# Fitting a nanobody to the helical face of a response regulator

This site on a Flavobacterium response regulator poses a mixed chemical problem. One helix displays hydrophobic and aromatic side chains, while a neighbouring stretch presents charged groups and exposed backbone. A binder has to cover the first and supply partners for any polar atoms it takes out of water in the second.

Target sequence: MEILLIDDDQDDVEIFIDALDQVGENFMICSSVDSISALHQLSFSNKLPDVIFLDINMPRMDGYEFIKEVKNIERLKDLDIILISNPPEELVIPKISHYQKVRYLAKPASYDSLKNSLSRLLDQS

Starting nanobody (VHH) sequence: QVQLVESGGALVQPGGSLRLSCAASGFTSDSYLVRWYRQAPGKEREWVAGMLVRLGLTSYEDSVKGRFTISRDDARNTVYLQMNSLKPEDTAVYYCNVDQLGNYWGQGTQVTVSS

Folding the sequences together gives this model.
Amino acid sequence: MEILLIDDDQDDVEIFIDALDQVGENFMICSSVDSISALHQLSFSNKLPDVIFLDINMPRMDGYEFIKEVKNIERLKDLDIILISNPPEELVIPKISHYQKVRYLAKPASYDSLKNSLSRLLDQS
Amino acid sequence: QVQLVESGGALVQPGGSLRLSCAASGFTSDSYLVRWYRQAPGKEREWVAGMLVRLGLTSYEDSVKGRFTISRDDARNTVYLQMNSLKPEDTAVYYCNVDQLGNYWGQGTQVTVSS
């Protein structure tokens, strides 16, 4: 499974990589520090990830703007996107509920809760 | 519906330049991916260059980097491929492709580089 992490906070990226390594095997994990660079890579790469983990709050292009761009391009519109951020679901879901293959995870308070959530989202046992 | 018309193909000498145009209409937004492809006789079609138009993000196949430049004229709704330092190996039919919730192709324009 190929996973792309898009988050400008290197500490968050390190935590997510560690949690993903605990959740499953044979994950190919790549990261991007900003959504513009990620969109450039996705638009012109021959290879697409199986799932994207996406932070909302990023400079220049936030997670909502990124989703809008991706969903407007035929080759990218079916990418599986999981937003992970701090706001409660009630504030986020109305902004994304009209997209297919976009889910939201409010960041769990503990590392163990993060691992459990990632295992459920990626259908790992 | 998106409609595309390529133009600008011609016969040029090696080292010459051409500018190809892809005139597009029927867009629902300025969020679209434009790609140029080329196909030489008896060969498979190959990607040459691309642009994510709203953001101006571009990418090029290695053999054309530094020689070809993709650009846009917002006022004319037209994308250009500037081709400099042309070589015989650049001889092909050039196609414009647009991706905006569907793939759209032009009819192609012939470029011939010959002395």

Residues are numbered sequentially along each chain, without an antibody numbering scheme. All structures and outcomes here are computed by a structural model, so they are plausible predictions that no experiment has checked.

At the start, the binder's CDR2 loop lays leucines against target Ile36, Leu39, His40 and Met61. CDR1 reaches target Phe44, Glu69 and Asn72, and CDR3 follows the target from Asn72 to Arg75. Each variant is made from, and compared with, the parent sequence, meaning the best design so far.

## CDR2 and CDR3 on either side of the site

The first variant changes binder arginine 54 to leucine, and computed binding stays about level. Arg54, in CDR2, forms a salt bridge with target Glu69, whereas leucine only rests against that residue. The ion pair seems to add little, perhaps because its attraction is offset by the cost of partly dehydrating the charges. The parent sequence keeps arginine.

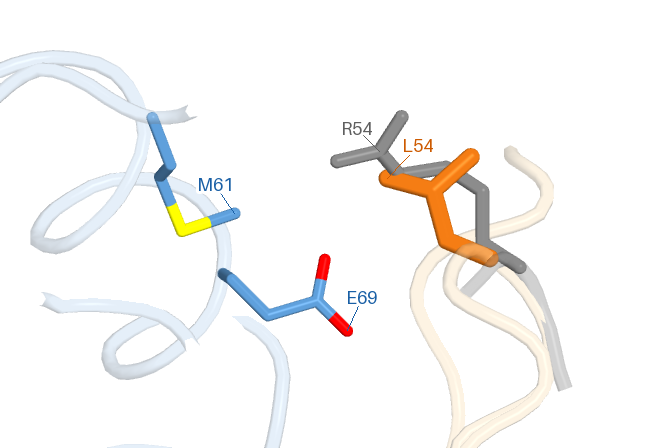
Arginine 54 to leucine beside target Met61 and Glu69, with the old side chain gray, the new one orange and target residues blue. The close-ups each come from a single predicted structure, whose polar contacts are dashed; the description keeps to bonds found in a majority of the models.

Leucine 52 to asparagine, leucine 55 to isoleucine and leucine 57 to tryptophan in CDR2 come together with glycine 102 to arginine in CDR3. The variant is a far poorer predicted binder and is dropped. The original leucines cover the target's hydrophobic patch, and the Gly102 backbone hydrogen-bonds to target Glu74. The altered nanobody cannot be placed reliably, and no single replacement can be blamed.

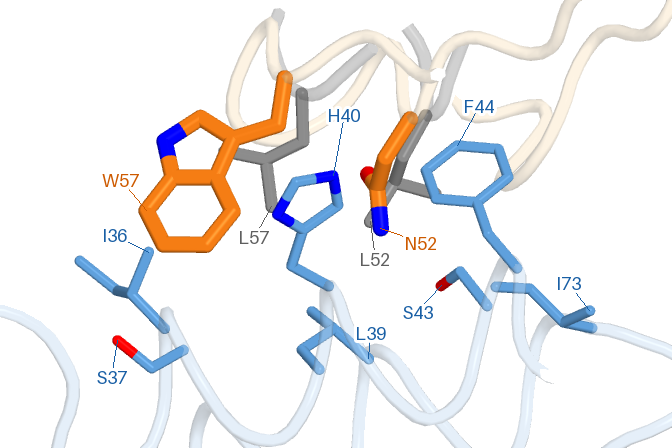
Leucine 57 to tryptophan and leucine 52 to asparagine, overlaid on the parent's pose near target Ile36, Leu39, His40 and Phe44.

With aspartate 99 to glutamate in CDR3, computed binding goes up. Asp99 lies against target Ile73 and Glu74 and hydrogen-bonds to the target backbone at Glu74 and Arg75. Glu99 retains that packing and the bond to Arg75, and now also packs against Arg75. The extra methylene probably lets the same charge sit more comfortably along this stretch. Glu99 enters the parent sequence.

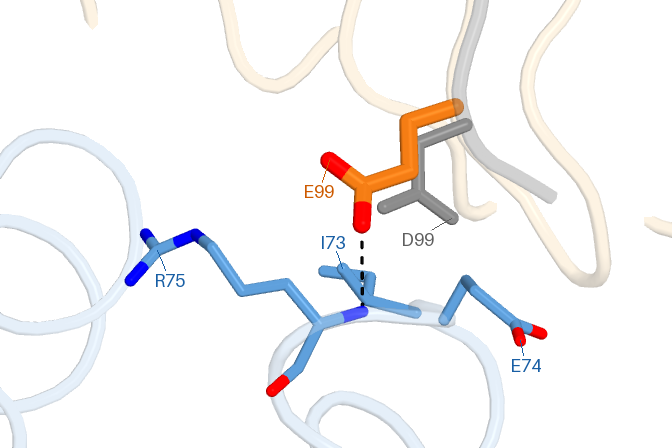
Aspartate 99 to glutamate beside target Ile73, Glu74 and Arg75.

Back in CDR2, leucine 57 to tyrosine underperforms severely in silico. Leu57 sits against target Ile36 and His40, but the tyrosine variant has no dependable bound structure to inspect. A long, rigid ring may be hard to accommodate where a compact aliphatic group fits. Leucine stays.

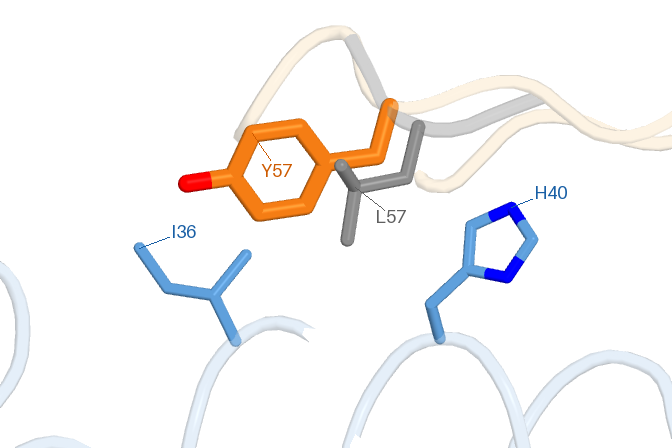
Leucine 57 to tyrosine beside target Ile36 and His40.

## Around target Asn72 and Phe44

Changing leucine 101 to arginine in CDR3 gives a poorer predicted binder. Leucine's packing against target Asn72 is exchanged for a hydrogen bond to the same residue. Surface hydrogen bonds compete with water, so this one may not repay the lost fit. The replacement is not kept.

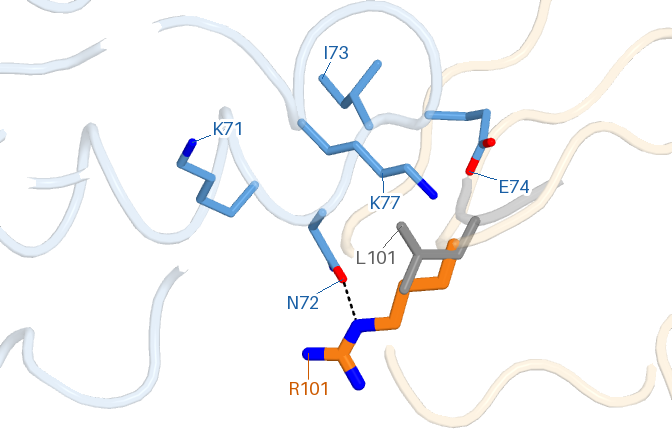
Leucine 101 to arginine near target Lys71, Asn72 and Lys77.

The next variant spans all three loops, with serine 29 to tyrosine, glycine 50 to methionine, leucine 52 to isoleucine and glutamate 99 to arginine. Computed binding goes down sharply, and the parent sequence stands. Binder Ser29 and Gly50 originally just graze target Asn72 and Phe44, respectively, while Leu52 meets target Leu39. No trustworthy complex emerges afterwards. Reversing the charge at position 99, beside target Arg75, is a plausible cause, although it is not isolated.

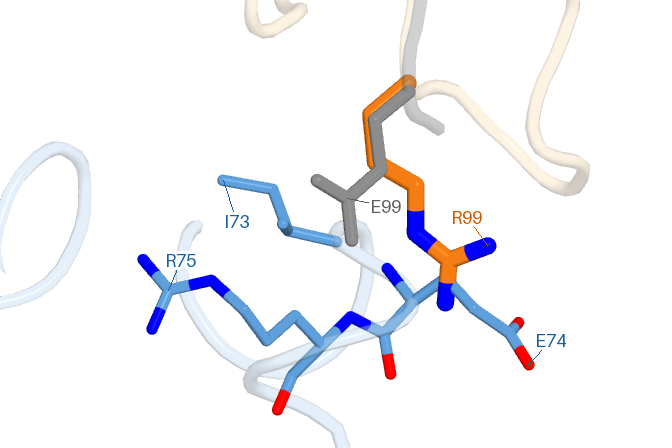
Glutamate 99 to arginine, superimposed on the parent's pose beside target Ile73, Glu74 and Arg75.

On its own, glycine 50 to valine is far inferior by the score. This CDR2 glycine makes only glancing contact with target Phe44, and with valine the binding arrangement becomes uncertain. A light contact need not mean spare room: a side chain here may crowd the interface or disturb the nanobody's own structure. Glycine is retained.

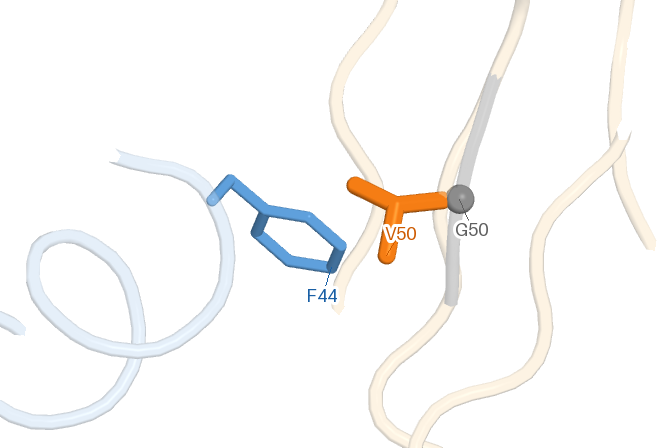
Glycine 50 to valine, overlaid on the parent's pose near target Phe44.

Leucine 101 to methionine underperforms in silico and is set aside. Like leucine, Met101 lies against target Asn72, and it also shows a hydrogen bond between their backbones. These contacts do not explain the decline.

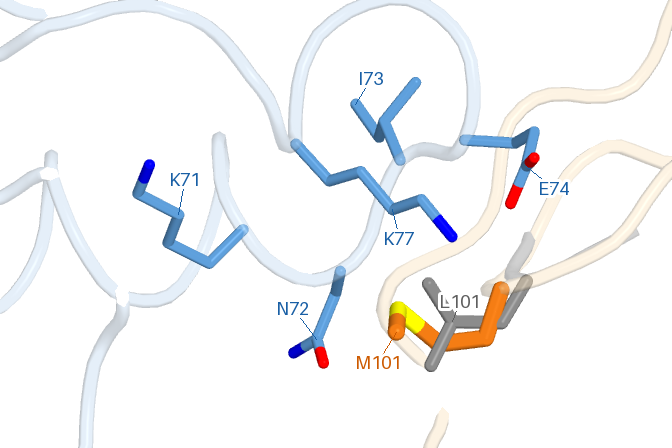
Leucine 101 to methionine near target Asn72, Ile73 and Lys77.

## CDR2 over target Leu39

When the replacement is leucine 57 to methionine, computed binding goes down. Methionine preserves the contacts with target Ile36 and His40 and extends to target Leu39. Its flexible chain may cost more to immobilize than the added contact returns. The parent sequence is unchanged.

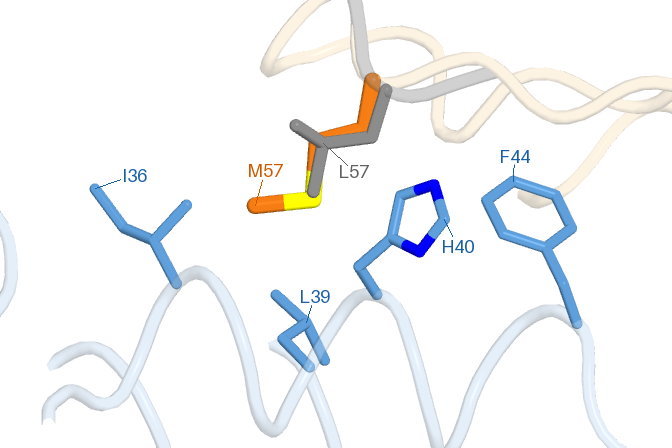
Leucine 57 to methionine among target Ile36, Leu39, His40 and Phe44.

In the same loop, leucine 52 to arginine outperforms the parent sequence in silico. Leucine packs only against target Leu39. Arginine keeps that contact, reaches target Glu69 and Ile73, hydrogen-bonds to target Ser43 and the Glu69 backbone, and forms a salt bridge with Glu69. Its hydrocarbon stem appears to stand in for leucine while its charged tip satisfies the polar groups beyond. Although binder Glu99 loses its packing against target Arg75, Arg52 is carried forward.

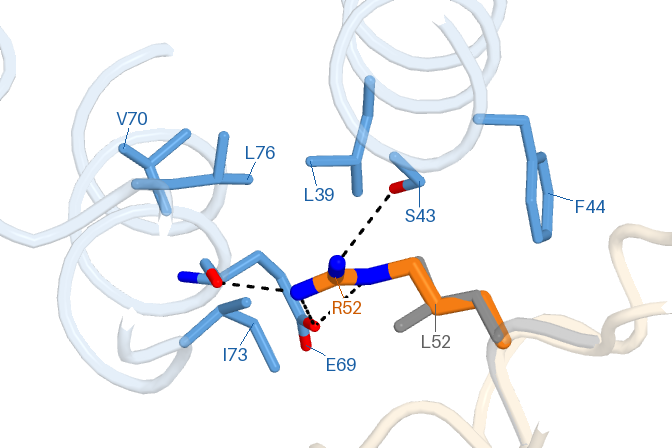
Leucine 52 to arginine among target Leu39, Ser43, Glu69 and Ile73.

## The lysine-bearing edge and the patch around target Ile36

Serine 31 to lysine, threonine 58 to tyrosine, leucine 101 to asparagine and glycine 102 to arginine together yield a much poorer predicted binder, which is discarded. In CDR1, Ser31's hydrogen bond to target Glu69 gives way to a positive charge near target Lys68. Position 58 keeps its backbone bond to target His40. In CDR3, positions 101 and 102 lose their backbone bonds to target Asn72 and Glu74 and now merely brush the surface.

Elsewhere, binder Glu99 regains packing against target Arg75, but binder Leu33 and Leu57 part from target Ile73 and Ile36, respectively. Charge repulsion and a loosened CDR3 could both contribute.

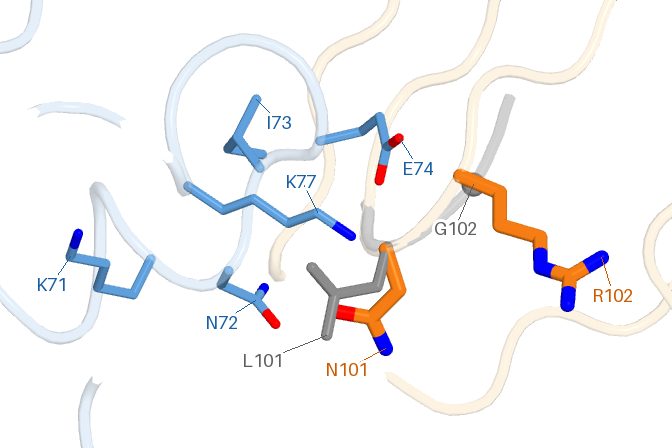
Leucine 101 to asparagine and glycine 102 to arginine near target Asn72, Glu74 and Lys77.

Leucine 55 to phenylalanine, in CDR2, is about equal by the score. Where leucine touches target Met61, the ring also covers target Ile36, Leu39 and Glu69, and binder Ser31 gains a hydrogen bond to target Asn72. There seems to be room for an aromatic group, yet the broader contact brings no clear benefit, and the variant is not adopted.

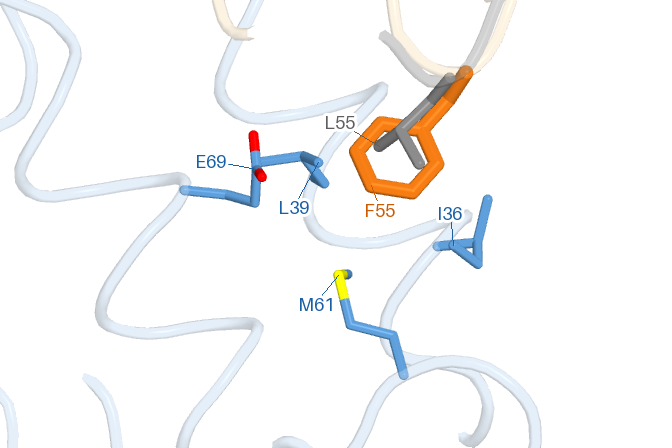
Leucine 55 to phenylalanine among target Ile36, Leu39, Met61 and Glu69.

Changing glutamine 100 to methionine leaves computed binding essentially where it was. Either residue joins the CDR3 backbone to the backbone of target Glu74 through a hydrogen bond, which probably explains why the side chain matters little. The parent sequence retains glutamine.

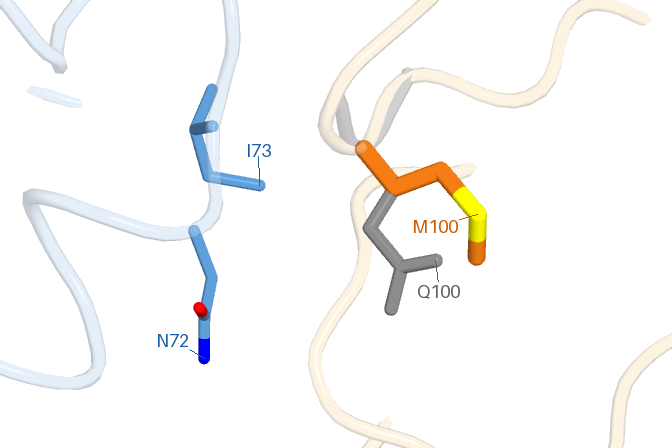
Glutamine 100 to methionine near target Asn72 and Ile73.

The variant carrying leucine 57 to phenylalanine is greatly inferior by the score and goes no further. The ring adds target Leu39 and Phe44 to the existing contacts with Ile36 and His40, but across the interface binder Leu101 loses its backbone bond to target Asn72. Taken with the tyrosine result, this suggests that an aromatic group here disturbs the seating of the whole nanobody.

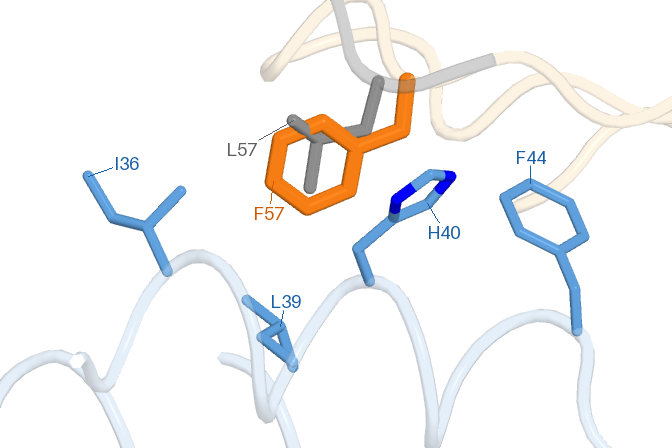
Leucine 57 to phenylalanine among target Ile36, Leu39, His40 and Phe44.

Serine 31 to histidine performs much like the parent sequence in silico. Histidine preserves the hydrogen bond to target Glu69 and adds packing against target Lys68 and Asn72. Meanwhile, binder Glu99 and Leu101 lose their bonds to the target backbone at Glu74 and Asn72. Gains in CDR1 may cancel against losses in CDR3, and serine remains.

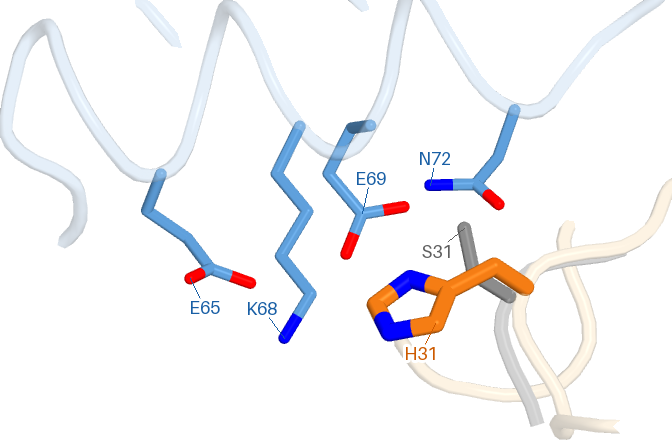
Serine 31 to histidine near target Glu65, Lys68, Glu69 and Asn72.

## Across the three binding loops

Valine 34 to methionine, leucine 55 to phenylalanine, serine 59 to aspartate and glutamine 100 to methionine are combined, and the result is a better predicted binder. Position 34 has no persistent target contact before or after. Phe55 again spreads from target Met61 to Ile36, Leu39 and Glu69, and binder Ser31 again gains its bond to target Asn72. Asp59 lies against target Phe44 as serine does, and Met100 keeps the backbone bond to target Glu74.

Since Phe55 and Met100 are each neutral alone, the gain may come from the other replacements or from the combination. All four enter the parent sequence.

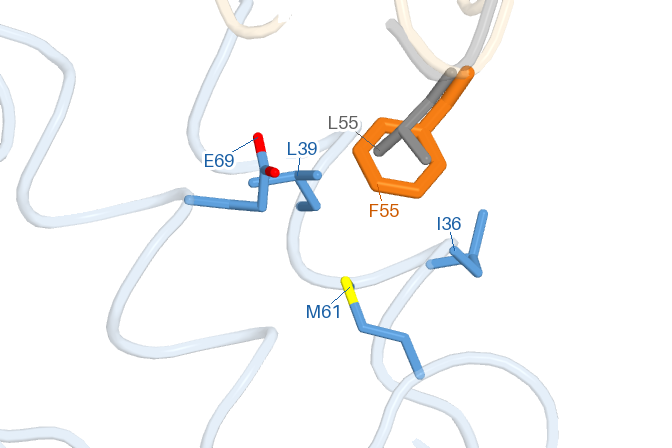
Leucine 55 to phenylalanine in the combined variant, beside target Ile36, Leu39, Met61 and Glu69.

With arginine 35 to threonine, glycine 50 to serine, arginine 54 to alanine and asparagine 103 to glycine, computed binding goes down steeply. The set removes a positive charge near target Arg75, Arg54's salt bridge with target Glu69, and a side chain at position 103, which only skims target Glu74. The model finds no convincing placement for it. Serine at position 50 is a suspect, given the valine result, but the effects cannot be separated. None is kept.

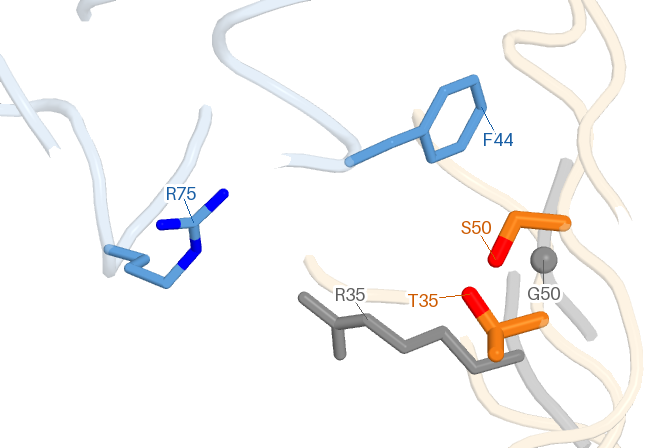
Glycine 50 to serine and arginine 35 to threonine, superimposed on the parent's pose near target Phe44 and Arg75.

Tyrosine 32 to isoleucine, leucine 57 to isoleucine and leucine 101 to isoleucine together are superior by the score and are carried forward. Position 32 remains in faint contact with target Ile73. Ile57 adds target Leu39 to Ile36 and His40, while Ile101 preserves the backbone bond to target Asn72 and the packing against Asn72 and Lys77.

Nearby, binder framework residue Trp47 now meets target Phe44, and binder Arg52 takes over from Leu33 in packing against target Ser43. Binder Ser31 trades its hydrogen bond to target Asn72 for packing, and binder Arg54 loses its salt bridge. The interface appears to settle differently, though no one isoleucine can be credited.

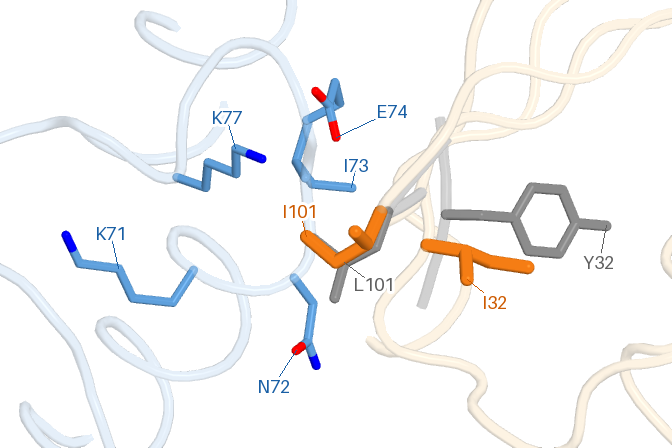
Leucine 101 to isoleucine and tyrosine 32 to isoleucine near target Asn72, Ile73 and Lys77.

## The whole interface

This variant is the best overall, a far better predicted binder than the starting nanobody, and its interface is modelled with confidence.

Final sequence: QVQLVESGGALVQPGGSLRLSCAASGFTSDSILMRWYRQAPGKEREWVAGMRVRFGITDYEDSVKGRFTISRDDARNTVYLQMNSLKPEDTAVYYCNVEMIGNYWGQGTQVTVSS

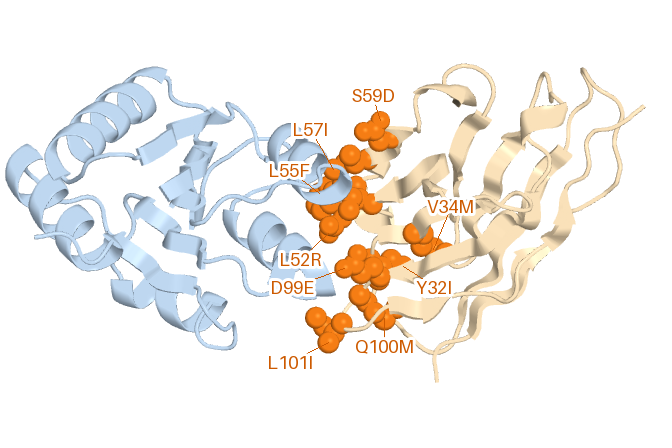
The final complex, with the target pale blue, the binder pale orange and side chains that differ from the start as orange spheres.

The predictions favor long, charged side chains that both pack and hydrogen-bond at two binder positions, each supported by a single replacement. Arg52 links target Leu39 and Ile73 with Ser43 and Glu69, and Glu99 engages the target backbone at Glu74 and Arg75. Binder positions 100 to 102 add backbone bonds to target Asn72 and Glu74 that appear worth preserving.

At binder positions 57 and 101, the predictions favor branched aliphatic residues, leucine or isoleucine. There is more latitude at 55 (leucine or phenylalanine), 54 (arginine or leucine) and 31, where serine or histidine can bond to target Glu69. Binder Leu33, Trp47 and Asp59 surround target Phe44, with Asp59 also bonding to target His40, although their individual contributions are untested.

The predictions argue against aromatic rings or methionine at 57, arginine or methionine at 101, and replacing Gly50. On weaker evidence from combined variants, they also disfavor new positive charges beside target Lys68 or Arg75. Overall, they favor added contact that leaves CDR3 seated along the target's backbone.